Shaping a minibinder for the exodeoxyribonuclease 7 small subunit

The starting design is an 86-residue minibinder that lays its first and third helices against the helices of its target, the exodeoxyribonuclease 7 small subunit from Chloroflexota. All structures and effects described here are computed predictions, not measurements.

Target: MSDINELSFETAYEELEGIISKLESGDLPLDDSVTLFERGRLLSERCQSLLDKAELRVSQLTSDGRVEPL

Starting design: SEEAEEFLRLVKARIQFARMRGRLFPELAEPARDLVRRAARIERRLEAADEDSDEFRELAAEMNALLGEGLEELHERAKEIARARR

Folding the sequences together gives this model.
């Protein structure tokens, strides 16, 4: 099983770029393309989640607003 | 800085993702092209803006909203198309 939740931003991004490259090359069966799109979606969400956590930390330092951990 | 560079890299990847959706599903070609075109205009403004500015922050929020809504719509329609091809 994939442990996407343990990936660093750089590792998740590199895997996402690899998926995009495979999709760009074409000549994949539809089912393989659908599988790659799903994994790419999950990797993208991991990357965005990591950026959201970094932005939350910065928000906490620069404003007196509320911050909720994920 | 590192977070801004990571964000812009992720934006480029998400735009490519939308483009690939349109190539795989011809019914999605027009909406994907429209999303990509709109996102590219915001991306150019992000690249020109000072990453520490309020303008950058506002453009980033606008980009996240555009791509979030647009990619979700493409994803849902792609699921319908794939289901119909069973």
């Amino acid at each position: 099983m994939s442990d996407i939740n343990e990936l660093s931003f750089e590792t998740a991004y590199e895997e996402l770029e690899g998926i995009i490259s495979k999709l760009e090359s074409g000549d994949l069966p539809l089912d393989d393309s659908v599988t790659l799109f799903e994994r790419g979606r999950l990797l993208s969400e991991r990357c965005q989640s990591l950026l959201d956590k970094a932005e939350l930390r910065v928000s906490q330092l620069t404003s007196d607003g509320r911050v909720e951990p994920l | 800085s590192e977070e801004a560079e990571e964000f812009l890299r992720l934006v480029k990847a998400r735009i490519q993702f939308a483009r690939m959706r349109g190539r795989l599903f011809p019914e999605l070609a027009e909406p994907a092209r429209d999303l990509v075109r709109r996102a590219a205009r915001i991306e150019r403004r992000l690249e020109a803006a000072d990453e520490d500015s309020d303008e950058f922050r506002e453009l980033a929020a606008e980009m996240n909203a555009l791509l979030g809504e647009g990619l979700e719509e493409l994803h849902e329609r792609a699921k319908e198309i794939a289901r119909a091809r069973r």

Along binder helix 1, Leu10 rests on target Cys47 and Gln48, Phe17 covers target Phe37, Gly40 and Arg41, and Arg9 forms a salt bridge with target Glu10. Helix 3 meets target Arg41 and Leu30. Each design is built from and compared with the parent sequence, the best so far, which is replaced only by an improvement.

1. Benchmarked against the parent sequence, the Arg14Ala, Arg21Ala and Glu72Arg design ranks far lower for predicted binding. The original arginines meet target Phe37 and, lightly, Ser44 and Gln48. Alanine may be too short to replace them, but no reliable complex emerges to show this.

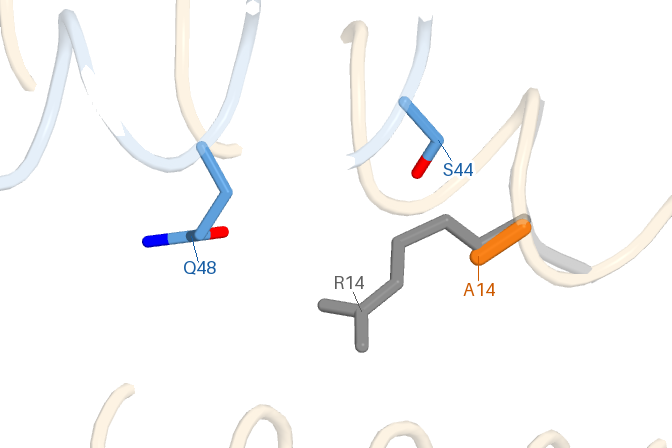
Arg14Ala overlaid on the earlier pose, with the old side chain gray, the new one orange, and target Ser44 and Gln48 blue. Dashes in these pictures mark polar contacts in a single prediction; some don't hold up in repeat predictions, and the text doesn't count them.

2. In silico, affinity with Leu10Trp and Glu72Tyr declines steeply. The binder cannot be placed with confidence, so it is only an inference that tryptophan crowds leucine's site on target Cys47 and Gln48.

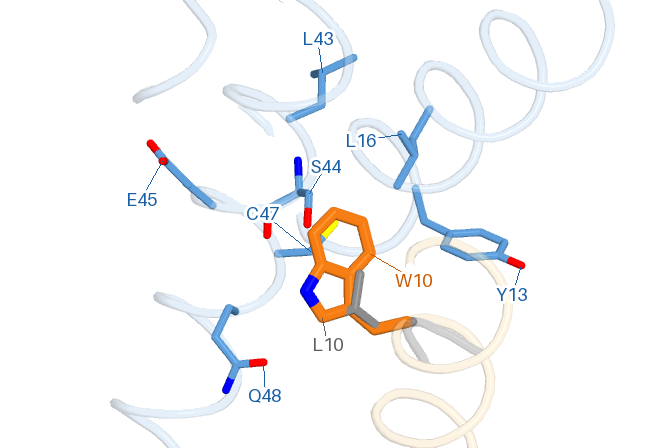
Leu10Trp overlaid on the earlier pose, near target Cys47 and Gln48.

3. Where Glu6Ala and Ala13Gln are made, predicted affinity drops sharply. Binder Glu6 originally touches target Phe9, while Ala13 grazes target Tyr13, Leu16 and Ile20. Glutamine may not fit that space, though the new arrangement is uncertain.

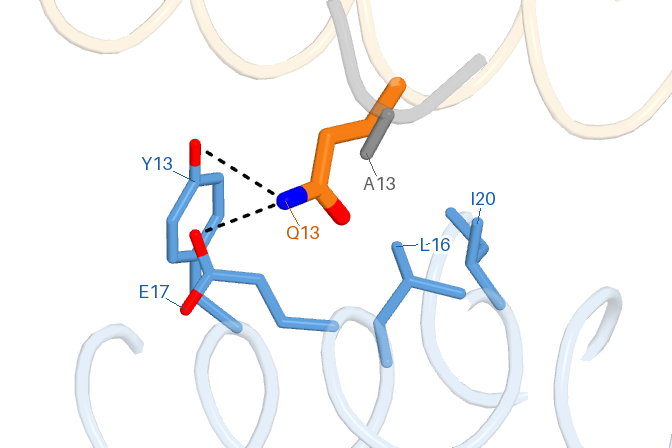
Ala13Gln beside target Tyr13, Leu16 and Ile20.

4. The Leu10Lys, Asn64Asp and Glu72Asp design ranks far below the parent sequence for modelled binding. No dependable pose results. Burying a charge where leucine meets target Cys47 could be costly, but the aspartates may also contribute.

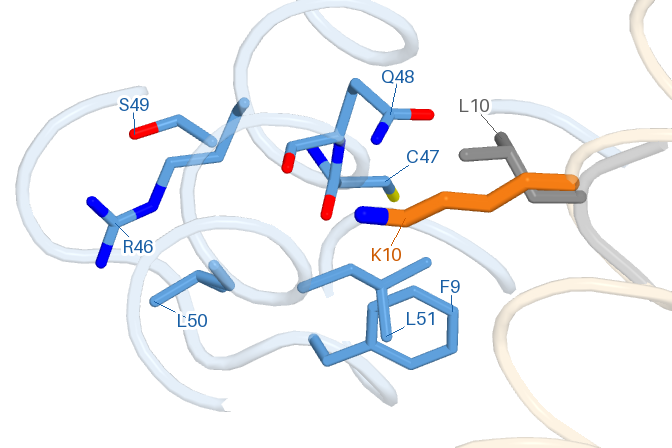
Leu10Lys overlaid on the earlier pose, near target Cys47, Gln48 and Leu51.

5. Computed affinity with Glu6Leu, Lys12Ser and His75Arg declines greatly. Binder His75 lies against target Arg41, so arginine there might bring like charges together. Without a trustworthy complex, this remains conjecture.

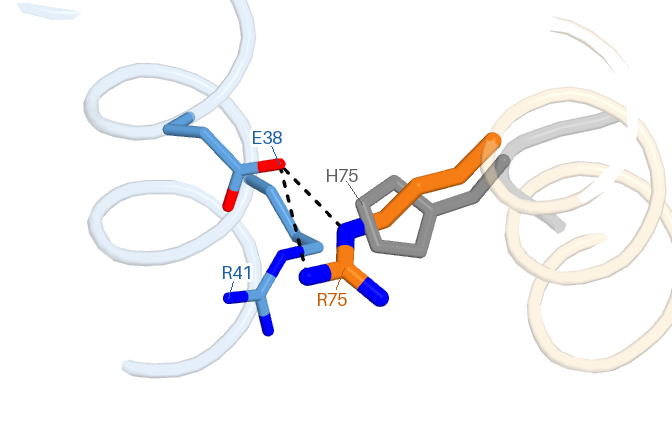
His75Arg beside target Glu38 and Arg41.

6. With Arg14Gln, Phe17Trp and Arg85Lys, predicted affinity is roughly preserved. The glutamine hydrogen-bonds to target Ser44 and Gln48, and the tryptophan reaches further, to target Leu16 and Ile20. However, the binder shifts, and its residues 25 and 85 leave target Leu30. Gains and losses seem to cancel, and the parent sequence stays.

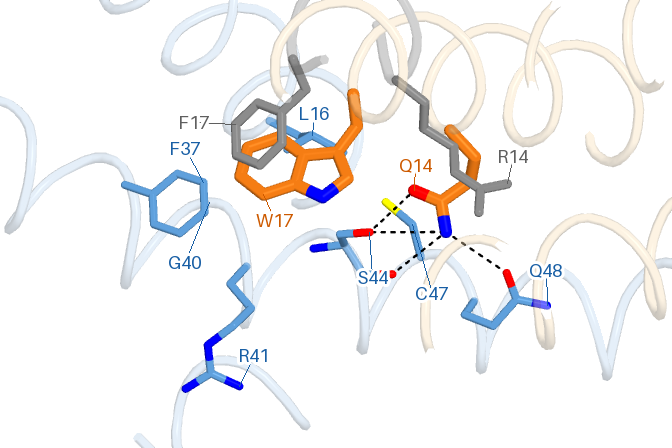
Phe17Trp and Arg14Gln among target Leu16, Phe37, Ser44 and Gln48.

7. Against the parent sequence, the Glu6Tyr, Glu72Met and Arg85Met design ranks lower for predicted binding. The tyrosine keeps target Phe9 and adds target Leu70, while binder Met85 retains target Leu30. These contacts do not explain the decline.

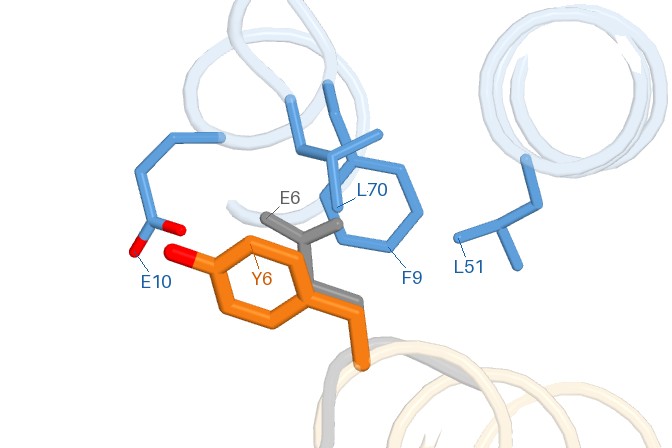
Glu6Tyr beside target Phe9 and Leu70.

8. In silico, affinity with Leu10Ala, Arg14Tyr and Phe17Leu falls a long way. Shrinking binder residues 10 and 17 plausibly weakens packing around target Cys47 and Phe37, although the binder's placement is unresolved.

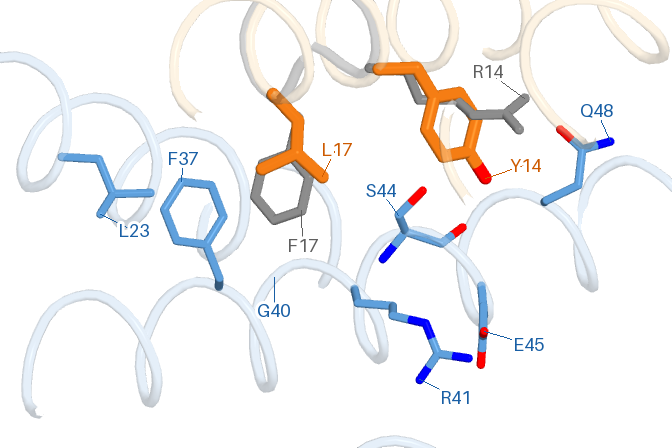
Phe17Leu and Arg14Tyr overlaid on the earlier pose, near target Phe37, Arg41 and Ser44.

9. Where Arg9Ile and Gln16Trp are made, expected affinity plunges. Isoleucine cannot keep the salt bridge to target Glu10, and tryptophan adds bulk where glutamine meets target Ile20. No convincing complex is available to distinguish these possible causes.

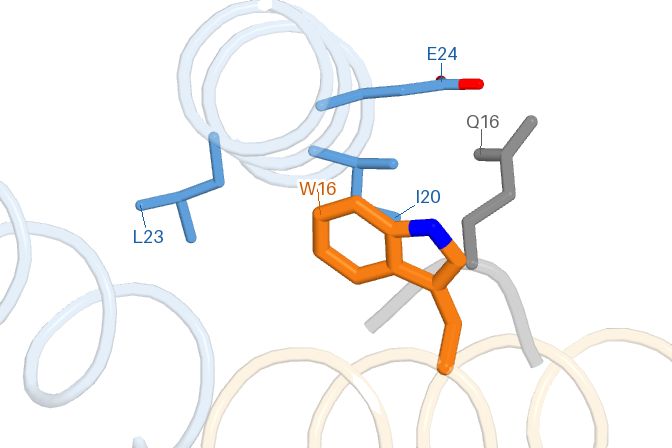
Gln16Trp beside target Ile20, Leu23 and Glu24.

10. Benchmarked against the parent sequence, the Glu6Thr, Arg21Ile and Leu24Gln design ranks higher for predicted binding. Threonine keeps target Phe9 and adds Leu51, isoleucine takes over on target Phe37, and glutamine leaves that ring but stays on target Ser33. Uncharged side chains at binder positions 6 and 21 may suit their nonpolar partners better, even though the salt bridge to target Glu10 is lost. All three changes carry forward.

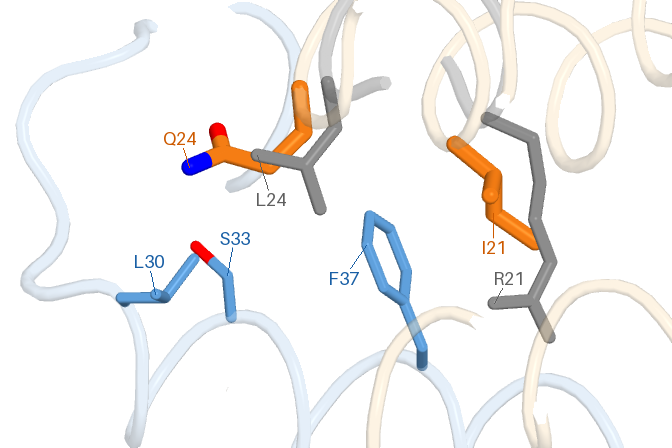
Leu24Gln and Arg21Ile beside target Leu30, Ser33 and Phe37.

11. Modelled affinity with Gln24Trp and Arg86Val declines sharply. Tryptophan spreads beyond target Ser33 to Leu23, Gly26, Leu28 and Phe37, but valine gives up a salt bridge to target Asp31. Either the lost charge pair or the added bulk could outweigh the wider contact.

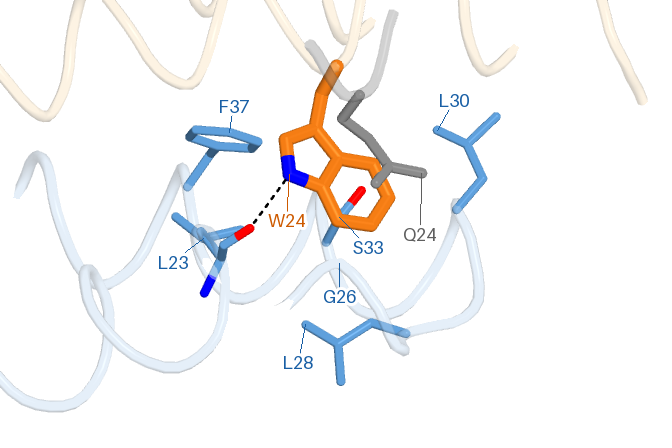
Gln24Trp among target Leu23, Gly26, Ser33 and Phe37.

12. Where Glu3Phe and Ile21Val are made, predicted affinity climbs. The glutamate only skims the target near Glu55, whereas phenylalanine settles against target Leu51 and Glu55, perhaps trading charge repulsion for packing. Valine maintains the contact with target Phe37. Both changes join the parent sequence, their separate contributions unknown.

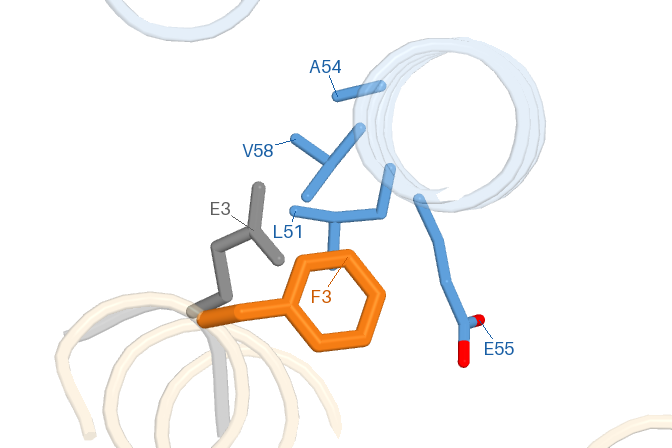
Glu3Phe beside target Leu51, Ala54 and Glu55.

13. The Phe7Asp, Gln24Met and Leu74Phe design ranks far below the parent sequence for computed binding. Aspartate replaces a ring lying on target Gln48 and Leu51 and puts negative charge near target Glu55, while methionine forfeits a hydrogen bond to target Ser33. Both are plausible penalties. Binder residue 74 stays on target Phe37.

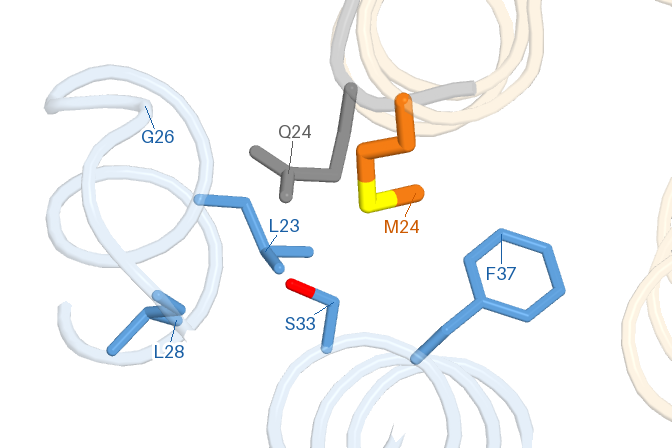
Gln24Met beside target Leu23, Ser33 and Phe37.

14. In silico, affinity with Arg14Gly and Asn64Ser declines steeply. Binder Arg14 by now rests on target Ser44 and pairs with target Glu45; glycine does neither and tends to destabilize helices. Binder residue 64 moves from target Gln48 to hydrogen-bond with target Arg41 and Glu45, apparently without compensating.

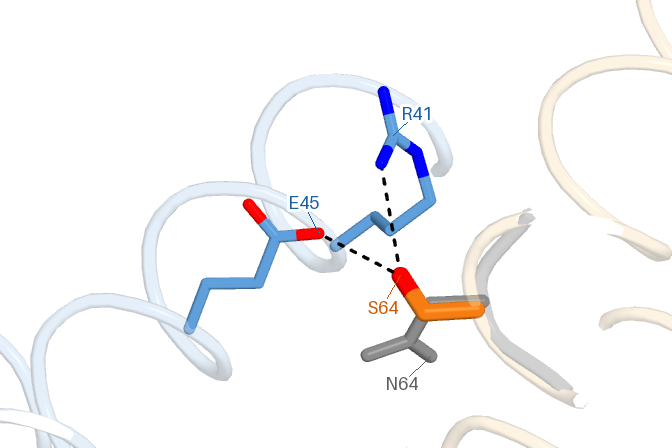
Asn64Ser near target Arg41 and Glu45, with the old binder overlaid on the new pose.

15. With Thr6Glu, Val21Arg and Gln24Leu, expected affinity falls heavily. Restoring these starting residues removes threonine's contact with target Leu51 and glutamine's hydrogen bond to target Ser33. This supports the replacements as a group without singling one out.

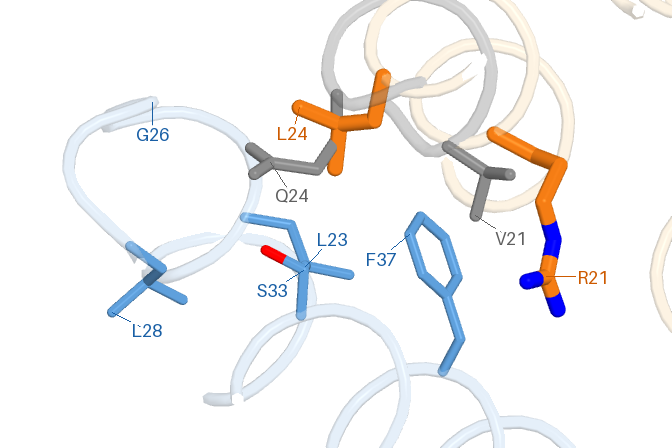
Gln24Leu and Val21Arg beside target Leu23, Ser33 and Phe37.

16. Compared with the parent sequence, the Leu74Arg and Arg85Tyr design ranks lower for predicted binding. Tyrosine still touches target Leu30, but arginine loses leucine's hold on target Phe37, suggesting that nonpolar cover for this ring matters.

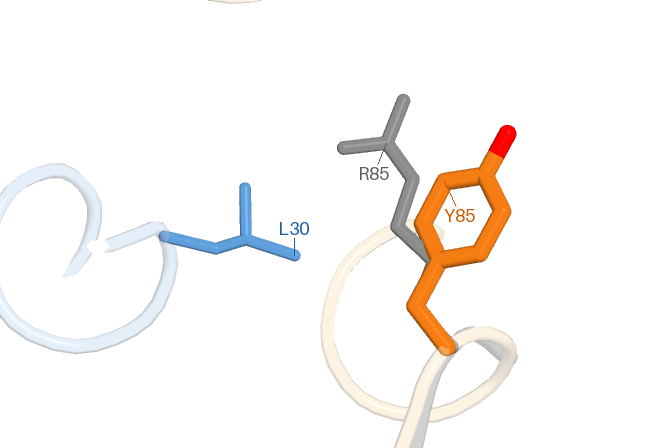
Arg85Tyr beside target Leu30.

17. Computed affinity with Leu10Ser and Gln16Leu declines greatly. Binder Leu10 nestles among target Tyr13, Cys47, Gln48 and Leu51, whereas the small, polar serine meets only target Phe9. The new leucine's firmer contact with target Ile20 probably cannot repay that loss.

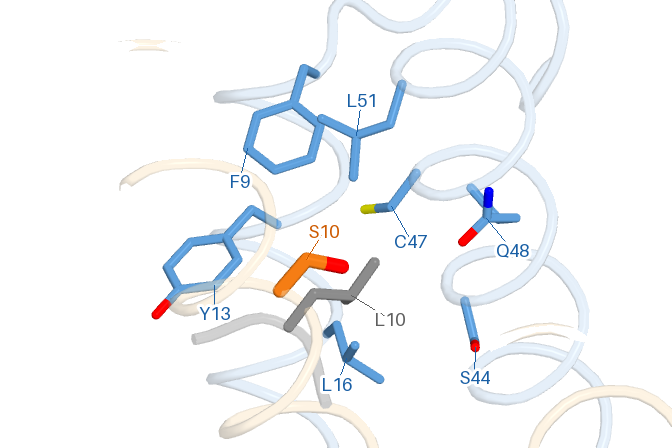
Leu10Ser among target Phe9, Tyr13, Cys47 and Leu51.

18. Where Val21Arg and Glu72Arg are made, predicted affinity slips. Binder residue 21 still meets target Phe37, but residue 72 loses its faint contact with target Arg41, and the salt bridge to target Glu45 disappears. Added positive charge may be unwelcome beside both the ring and the target's arginine.

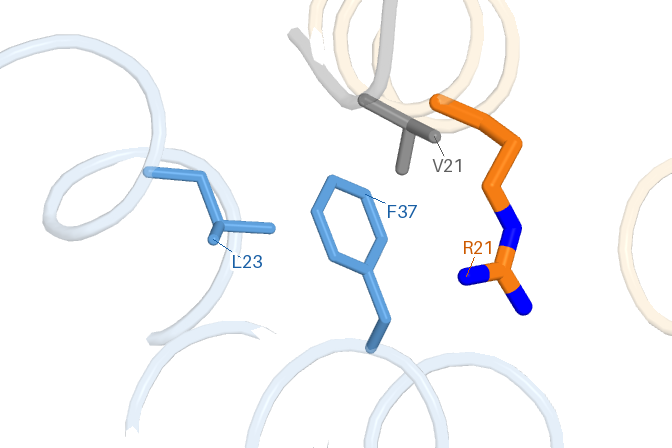
Val21Arg beside target Leu23 and Phe37.

19. Benchmarked against the parent sequence, the Met20Val and Asn64Ser design ranks higher for predicted binding. Valine keeps target Leu23 and Glu24 and adds Ile20. Serine hydrogen-bonds to target Gln48, which asparagine merely touches; binder Arg14 now bonds there too, and binder Arg23 pairs with target Glu24. The serine also appears in design 14, so any benefit may depend on Arg14, or the gain may come from valine. Both changes are kept.

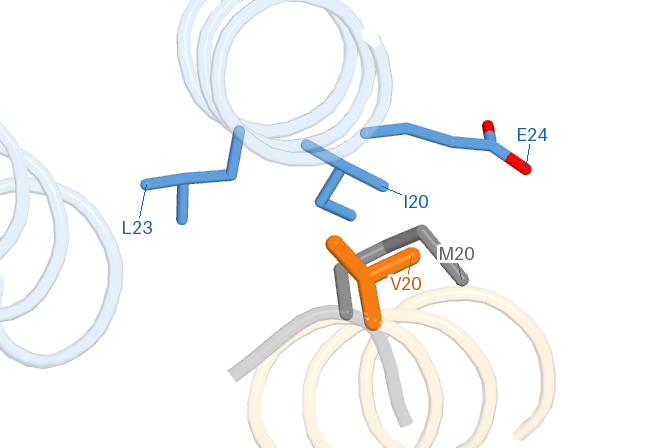
Met20Val beside target Ile20, Leu23 and Glu24.

Design 19 is the best overall, with a confidently modelled interface and predicted binding far above that of the start. It carries Glu3Phe, Glu6Thr, Met20Val, Arg21Val, Leu24Gln and Asn64Ser.

Final design: SEFAETFLRLVKARIQFARVVGRQFPELAEPARDLVRRAARIERRLEAADEDSDEFRELAAEMSALLGEGLEELHERAKEIARARR

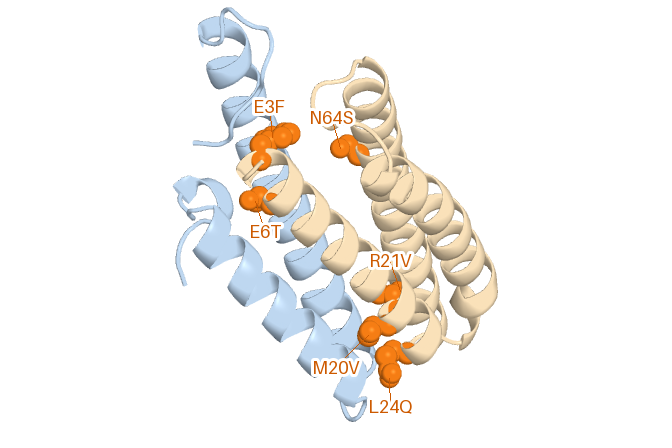
The final complex, with the target pale blue, the binder pale orange and side chains that differ from the start as orange spheres.

Because changes come in groups, each position's preference is an inference. The predictions favor a nonpolar stripe along binder helix 1: Phe3 and Phe7 on target Leu51, a medium-sized leucine at 10 on target Cys47, and an aromatic ring at 17 against target Phe37 and Gly40. Compact, uncharged side chains complete it, with Thr6 on target Phe9, Val20 on target Ile20 and Leu23, and Val21 joining helix 3's Leu74 on target Phe37.

Around this stripe, the predictions favor polar residues: glutamine at binder position 24, Arg14 and Ser64 bonding to target Gln48, and arginines at 9, 14, 23 and 86 facing target Glu10, Glu45, Glu24 and Asp31, respectively. They disfavor designs that shrink, enlarge or charge binder Leu10, put an acid at 7, strip the side chain from 14, place arginine at 21 or 74, or make 24 hydrophobic.